# Side-chain requirements of a minibinder against an Appr-1-p processing protein

The site on this Appr-1-p processing protein from Pseudonocardiaceae posed an awkward chemical problem: a helical, 68-residue minibinder had to complement glycine-rich loops in which exposed backbone and acidic groups alternated with hydrophobic side chains. All structures and binding outcomes described here were computed rather than measured.

Target sequence: MRTPRTDGCHARRVVSIEVARGDITREDVDAIVTAANESLMGGGGVDGAVHRAAGPRLAEAGAAIGPCPPGEAMATPAFDLTPPIRHVIHTVGPAWEGGGHGEAEVLASCYRRSLRVADDLGARTVAFPAIATGVYGFPPVEAARIAVTTIRATATDVTLVRLVAFDEDTEALLTAELARTADA

Starting binder sequence: MEPILRELQEIRRELRRQMRGFFKLHKEAKARGDDELADKARDTLHELEVIFEDVSKLFQERKARLAQ

A model of the two together, with the target as the first chain:
């Protein structure tokens, strides 16, 4: 018999956020997020590393479910990343065009929709890369702020989010943003 | 928008259009069992992604210089 509790749709606990630096494909988590292009068939940067580590079946699976619009998120199996990673969540971030084309909202949607996909998969631990920074040019301070604030504001069954930075500067920005908002 | 930034943005939009076209070709070729065409379309799509990243870098460098 199901025990009714209070409304769970809006009163969830805040997810734990950790920052790490390194290779997201080596994270001991249920799901990893990749910064994909709309085809879901692989690209450069973190997405290239994810596809290399997962093997060519990842691109085949991505193509079958794509295209993925910017700001959306879709899941595939993790293939050669399993174990421990069971799922790859593909999300498509904005290419920065100066901030006047809804880029912040698209980036926030990437985090929010990826957490929703994680919930649908039953994933409890999720690693995110820095989405849309680097050559796509989203300002790094703003990107870190959007990542942390969106993850904290999103109702989810995920218990741990690990933000995996490629470099020291990104790691420092994410760490500073976590510290800045800890009193919230 | 500054004219050079506008031109780079137009180039990025055209590259995205071409990438979507080769993705569609890839899916159509797979559906017909034409694996050679599907592989060529995939390879072209990846080459266009590299070019898109290069143009995006030019855009960001120009934008940064104009903000000085």
């Amino acid at each position: 018999m199901r025990t009714p509790r209070t409304d769970g749709c809006h009163a969830r606990r805040v997810v734990s956020i950790e920052v790490a630096r390194g290779d997201i494909t080596r994270e001991d988590v249920d799901a990893i997020v990749t910064a994909a292009n709309e085809s879901l068939m692989g690209g450069g940067g973190v997405d290239g590393a994810v596809h290399r580590a997962a093997g060519p079946r990842l691109a085949e699976a991505g193509a079958a479910i794509g295209p993925c619009p910017p700001g959306e998120a879709m899941a595939t199996p993790a293939f050669d990343l399993t174990p421990p990673i069971r799922h790859v969540i593909h999300t498509v971030g904005p290419a920065w065009e100066g901030g006047g084309h809804g880029e912040a909202e698209v980036l926030a949607s990437c985090y929010r929709r990826s957490l929703r996909v994680a919930d649908d998969l039953g994933a409890r631990t999720v690693a995110f890369p820095a989405i849309a920074t680097g050559v796509y040019g989203f300002p790094p301070v703003e990107a870190a702020r959007i990542a942390v604030t969106t993850i904290r504001a999103t109702a989810t069954d995920v218990t741990l989010v690990r933000l995996v930075a490629f470099d020291e500067d990104t790691e420092a920005l994410l760490t500073a943003e976590l510290a800045r908002t800890a009193d919230a | 928008m500054e004219p050079i930034l506008r031109e780079l943005q137009e180039i990025r939009r055209e590259l995205r259009r071409q990438m979507r076209g080769f993705f569609k070709l890839h899916k159509e070729a797979k559906a017909r069992g034409d694996d050679e065409l599907a592989d060529k379309a995939r390879d072209t799509l990846h080459e266009l992604e590299v070019i898109f990243e290069d143009v995006s870098k030019l855009f960001q460098e120009r934008k940064a210089r104009l903000a000085q």

Each candidate was derived from, and compared with, the incumbent, the best design up to that point. Residues belong to the binder unless assigned to the target.

## The aromatic contacts and their surroundings

Following H26W, the binder was predicted to bind less tightly. In helix 1, histidine had rested against target M41, and tryptophan also reached target A63. The added contact did not explain the decline, although the larger ring may have fitted poorly.

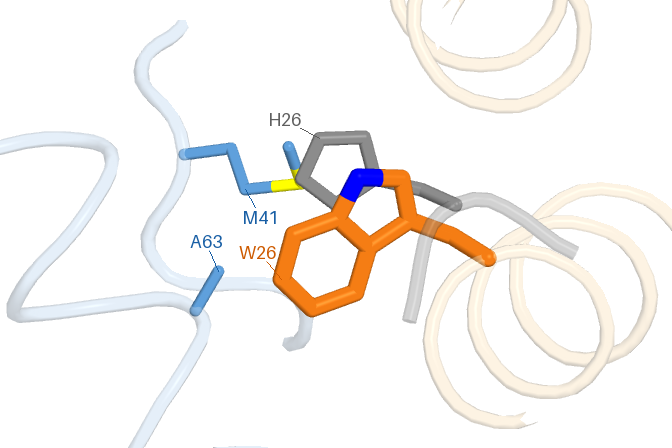
H26W beside target M41 and A63, with the old side chain gray, the new one orange and target residues blue. Dashes in these pictures mark polar contacts in a single prediction; the discussion ignores those that don't recur across predictions.

When F23Q was tried, modelled binding dropped sharply. This helix 1 phenylalanine had covered target S39, M41, A63, G66 and P67, whereas glutamine yielded no reliable complex. A flexible amide probably could not replace a ring on this largely nonpolar patch.

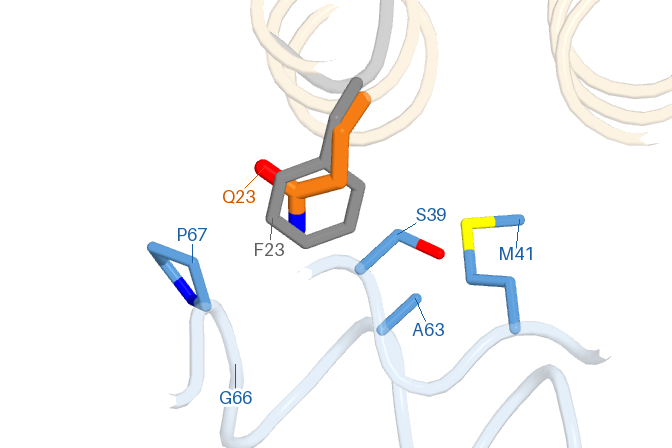
F23Q with target S39, M41, A63, G66 and P67.

The effect of M1L, E49R and F52M together was to reduce predicted binding greatly. The terminal M1 had only grazed target E97, while in helix 2, E49 had met target N37 and F52 target Y136. The candidate could not be placed with confidence; charge reversal and loss of the ring were both plausible causes.

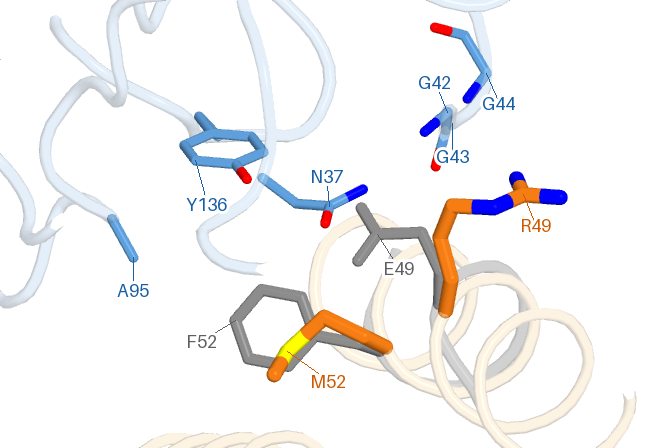
E49R and F52M near target N37, G44, A95 and Y136.

For R13K, the result was essentially unaffected predicted binding. A salt bridge from helix 1 to target E97 dwindled to a marginal contact, suggesting that it had contributed little. The starting design remained the incumbent.

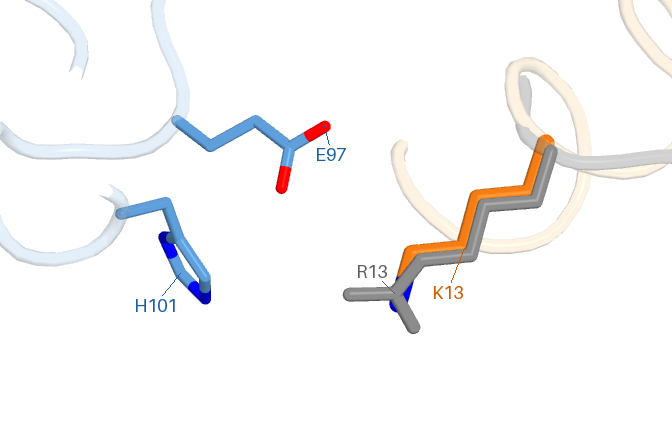
R13K beside target E97 and H101.

## The C-terminal half of helix 2

With L45I, S56L and Q60R, the binder was expected to bind less tightly. Isoleucine, like leucine, only brushed target S39 and M41. L56 reached target Y136 as well as V135, and R60 exchanged target G137 for V135. No single substitution could be held responsible.

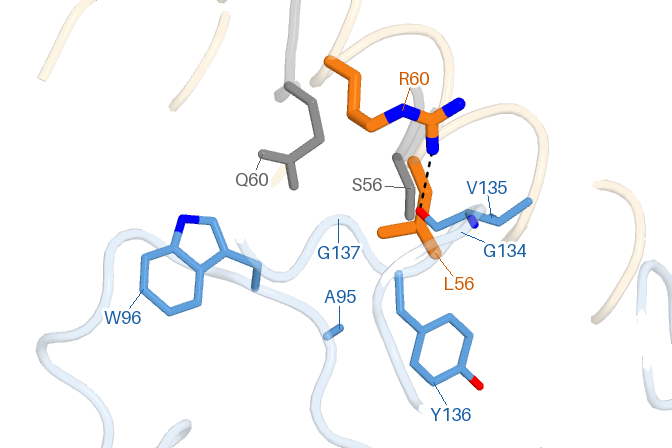
S56L and Q60R near target V135, Y136 and G137.

Q60Y was tried next, and computed binding fell steeply. Glutamine had lain against target G137, but tyrosine gave no dependable binding geometry. A rigid ring may have been hard to accommodate so near the target backbone in this orientation.

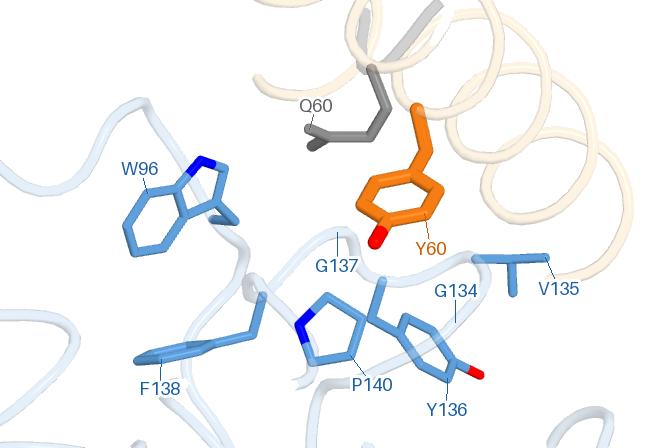
Q60Y with target W96, V135, Y136 and G137.

What I51A did was strengthen predicted binding, and this candidate became the incumbent. Neither isoleucine nor alanine touched the target consistently, but R16 in helix 1 gained a salt bridge to target E97. The benefit was presumably indirect, perhaps arising from altered packing between the helices.

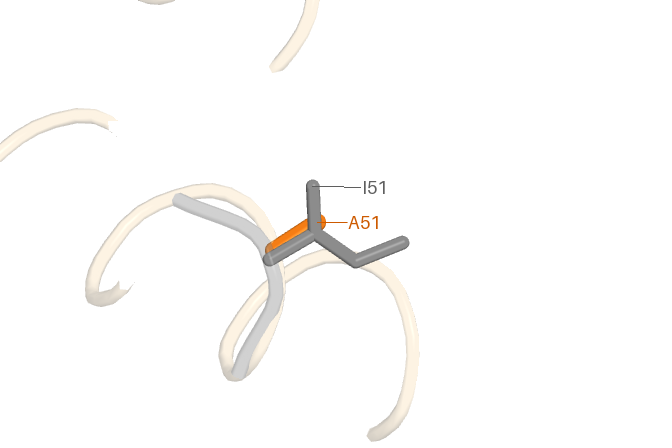
I51A, with no target residue near enough to be drawn.

## Polar contacts along both helices

The outcome of K27Q was poorer predicted binding. From helix 1, lysine had donated hydrogen bonds to the backbone of target A63 and G66. Glutamine kept only the latter, suggesting that the longer, charged side chain better spanned these carbonyls.

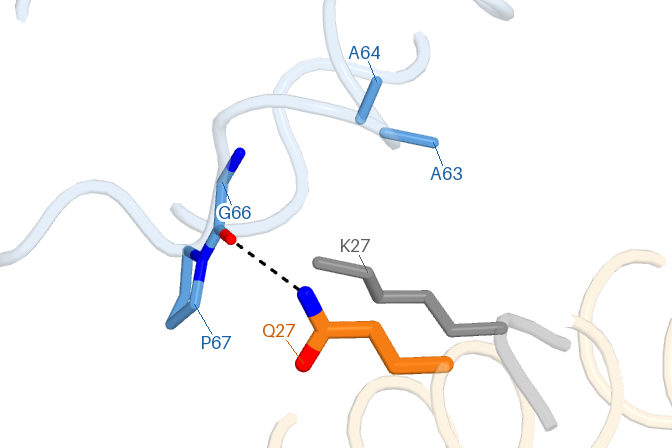
K27Q beside target A63, A64, G66 and P67.

Following E49D, the binder was predicted to bind more tightly, and the substitution was carried forward. Glutamate in helix 2 had merely leaned on target N37, whereas aspartate hydrogen-bonded to it, probably because the shorter chain positioned the carboxylate better. M19 also came against target N37, although R16 lost its salt bridge.

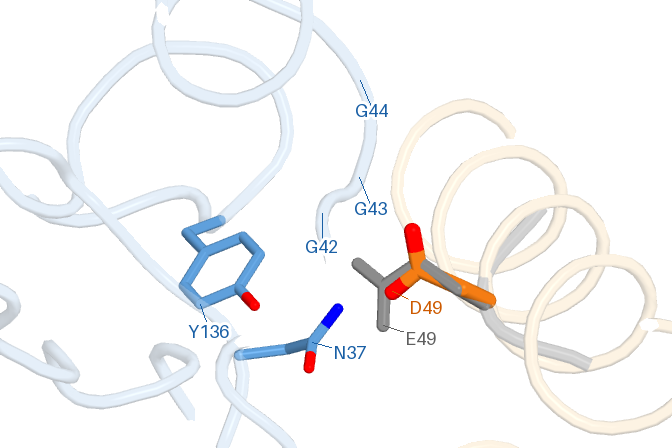
E49D with target N37, G42, G43, G44 and Y136.

When Q9R, H46N and S56N were tried together, modelled binding dropped markedly. In helix 1, R9 still touched target E97 but lacked glutamine's hydrogen bond to its backbone. In helix 2, N46 lost histidine's contact with target M41, while N56 stayed against target V135. M19 also left target N37. These losses may have accumulated, but their contributions could not be separated.

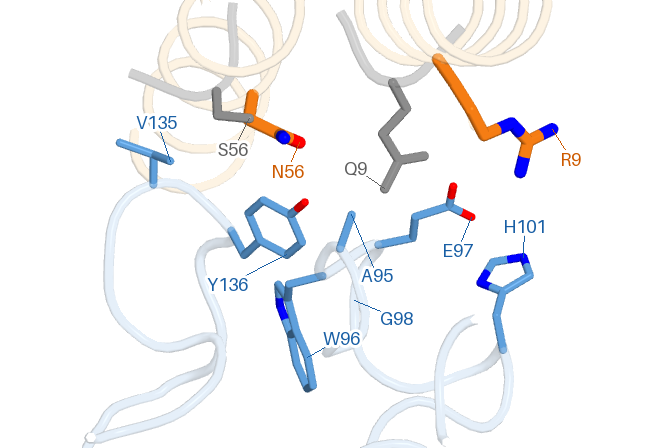
Q9R and S56N near target W96, E97, V135 and Y136.

## The face opposite target N37 and E38

The combined effect of L45V, D49S and F52W, all in helix 2, was to reduce predicted binding. The binder shifted: V45 added target E38 and P67 to its contact with S39, W52 added target A95 to Y136, and M19 and F23 also broadened their contacts. However, position 49 lost its hydrogen bond to target N37, and Q9 and R12 lost theirs to the target backbone. The extra packing apparently did not compensate.

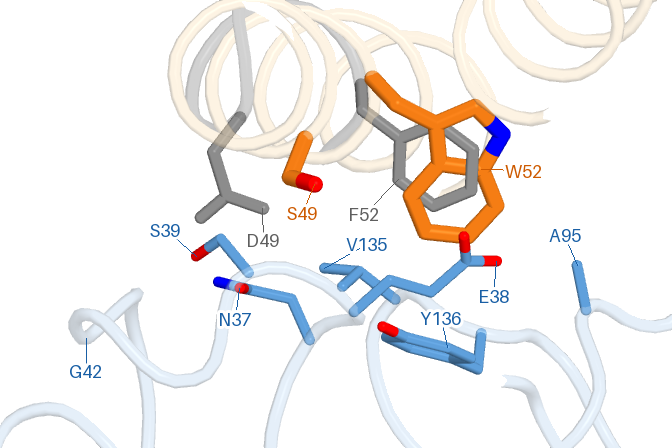
D49S and F52W with target N37, E38, A95 and Y136.

For M19K alone, the result was weaker computed binding. Methionine in helix 1 had rested on target N37, which lysine scarcely reached, and D49 lost its hydrogen bond to the same residue. Lysine may have drawn the aspartate away from its partner.

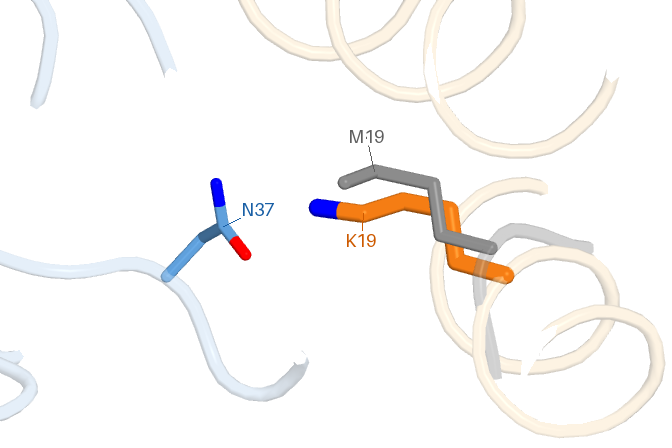
M19K beside target N37.

With M19K, F23Y and D49S together, the binder was expected to bind more tightly, and it became the incumbent. In a shifted orientation, K19 formed a salt bridge with target E38, replacing that of R20. Y23 lay on target P67 and P69, leaving most of phenylalanine's patch, and S49 touched target N37 without hydrogen bonding. R16 regained its bridge to target E97 as Q9 withdrew, and H26 met target P67.

M19K and D49S had each appeared in a less favored candidate, so their value seemed to depend on context. Removing the aspartate may have freed lysine to pair with target E38, but the contribution of F23Y was not isolated.

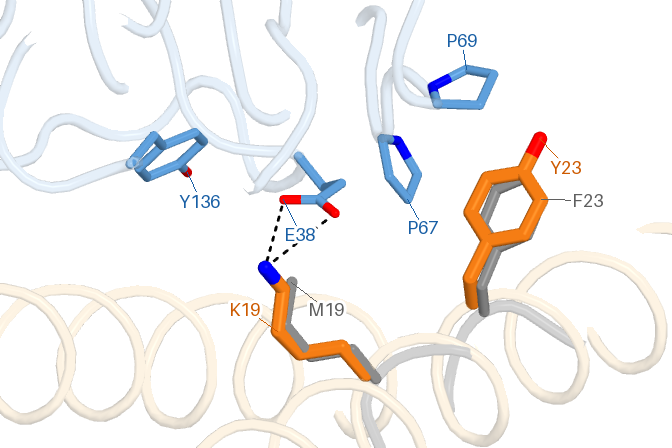
F23Y and M19K near target E38, P67 and P69, with the old binder superimposed on the new pose.

## The flanks of the interface

R13K was tried on this new incumbent, and modelled binding held steady. Both side chains only skimmed target E97, consistent with a peripheral position, and arginine was retained.

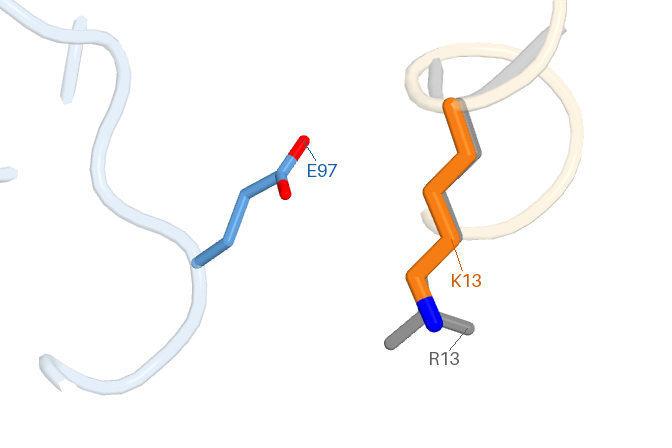
R13K beside target E97.

K57V left predicted binding about as it was and was not adopted. Both residues contacted target V135 from helix 2, so the aliphatic part of lysine probably already supplied what valine offered.

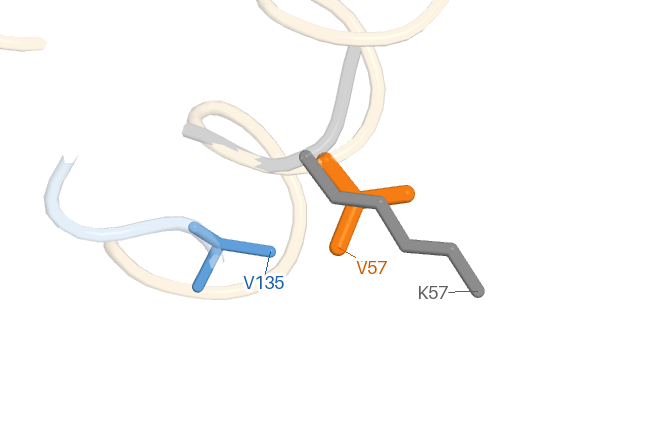
K57V beside target V135.

The outcome of F52L, K57Y and Q60F in helix 2 was poorer predicted binding. Leucine lost phenylalanine's contacts with target A95 and Y136. Y57 stayed on target V135, and F60 spread from that residue onto target W96, Y136 and G137. Meanwhile, L45 parted from target E38 and S56 from target V135. Losing the ring at position 52 may have outweighed the gains, although that change was not examined alone.

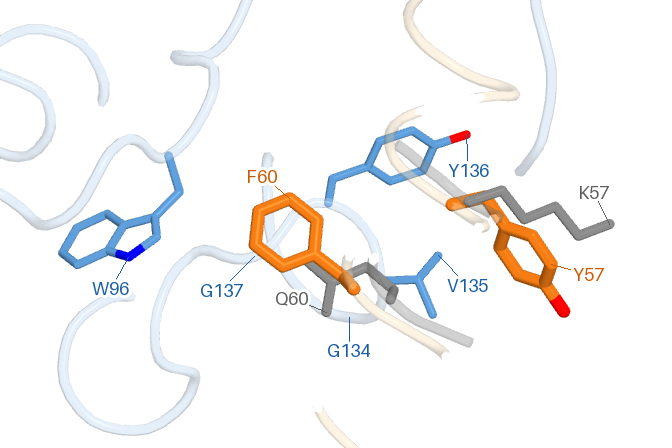
Q60F and K57Y with target W96, V135, Y136 and G137.

Following R13H, the binder was predicted to bind about as tightly as the incumbent, which was kept. Histidine, like arginine, made only glancing contact with target E97, again suggesting that little depended on this helix 1 side chain.

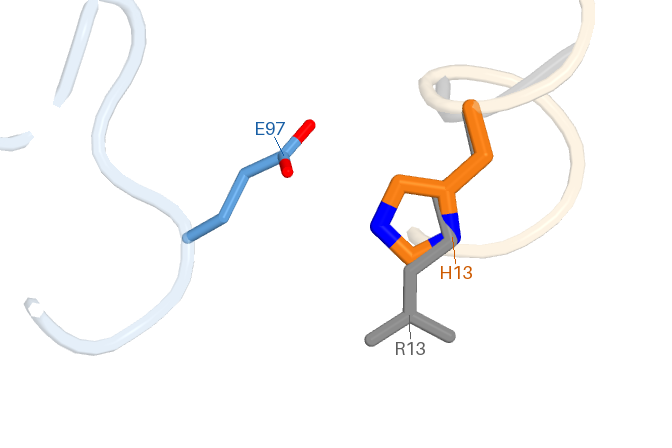
R13H beside target E97.

When L45F was tried, computed binding fell substantially. Leucine in helix 2 had fitted against target E38 and P67. Phenylalanine added target S39, and E53 gained packing against target N37, but R16 lost its packing against target E97 and H26 against target P67. The bulkier ring may have levered helix 1 away.

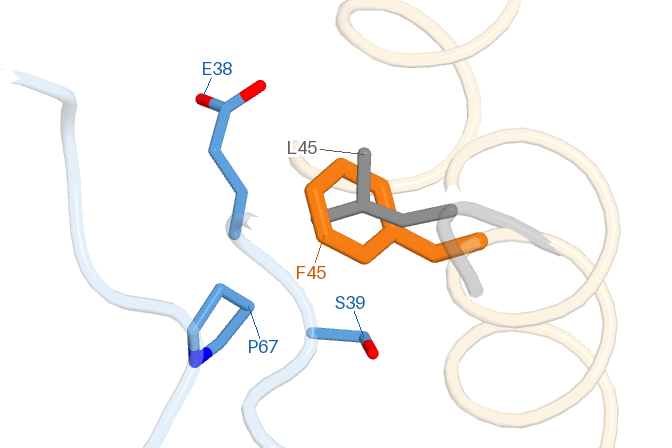
L45F with target E38, S39 and P67.

## The interface as a whole

The best design carried M19K, F23Y, E49S (by way of aspartate) and I51A. It was predicted to bind far better than the starting design, with a confidently modelled interface.

Final binder sequence: MEPILRELQEIRRELRRQKRGFYKLHKEAKARGDDELADKARDTLHELSVAFEDVSKLFQERKARLAQ

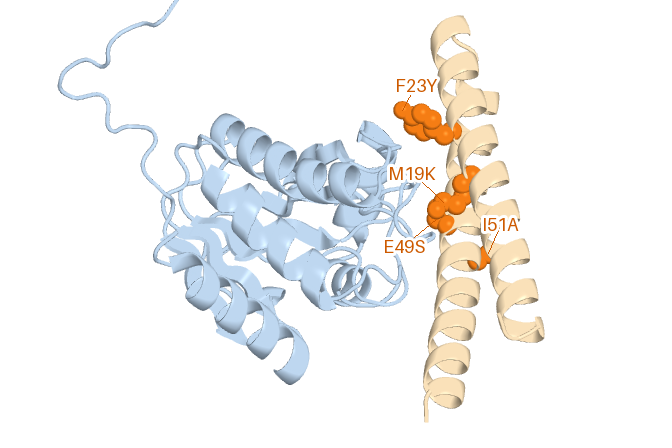
The final complex, with the target pale blue, the binder pale orange and side chains differing from the start as orange spheres.

On helix 1, the predictions favored basic residues at positions 16 and 19, facing target E97 and E38, and an aromatic ring at 23 against target P67 and P69. Lysine at 19 was favored only alongside Y23 and S49. Lysine was preferred to glutamine at 27 in the earlier orientation, whereas position 13 was tolerant.

On helix 2, they favored leucine at 45, a short polar residue at 49 beside target N37, and alanine at 51. Histidine at 46, against target S39 and M41, and phenylalanine at 52, against target A95 and Y136, appeared worth retaining, although both were changed only in combinations. R42 packed against target M41 and A63, and E53 hydrogen-bonded to target N37 and the backbone of target G44, but neither was varied. S56, K57 and Q60 gathered around target V135.

The predictions disfavored replacing the ring at 23 with an amide and introducing larger aromatics at 26, 45 or 60. Added contact alone was a poor guide, particularly when it came at the expense of hydrogen bonds or packing elsewhere.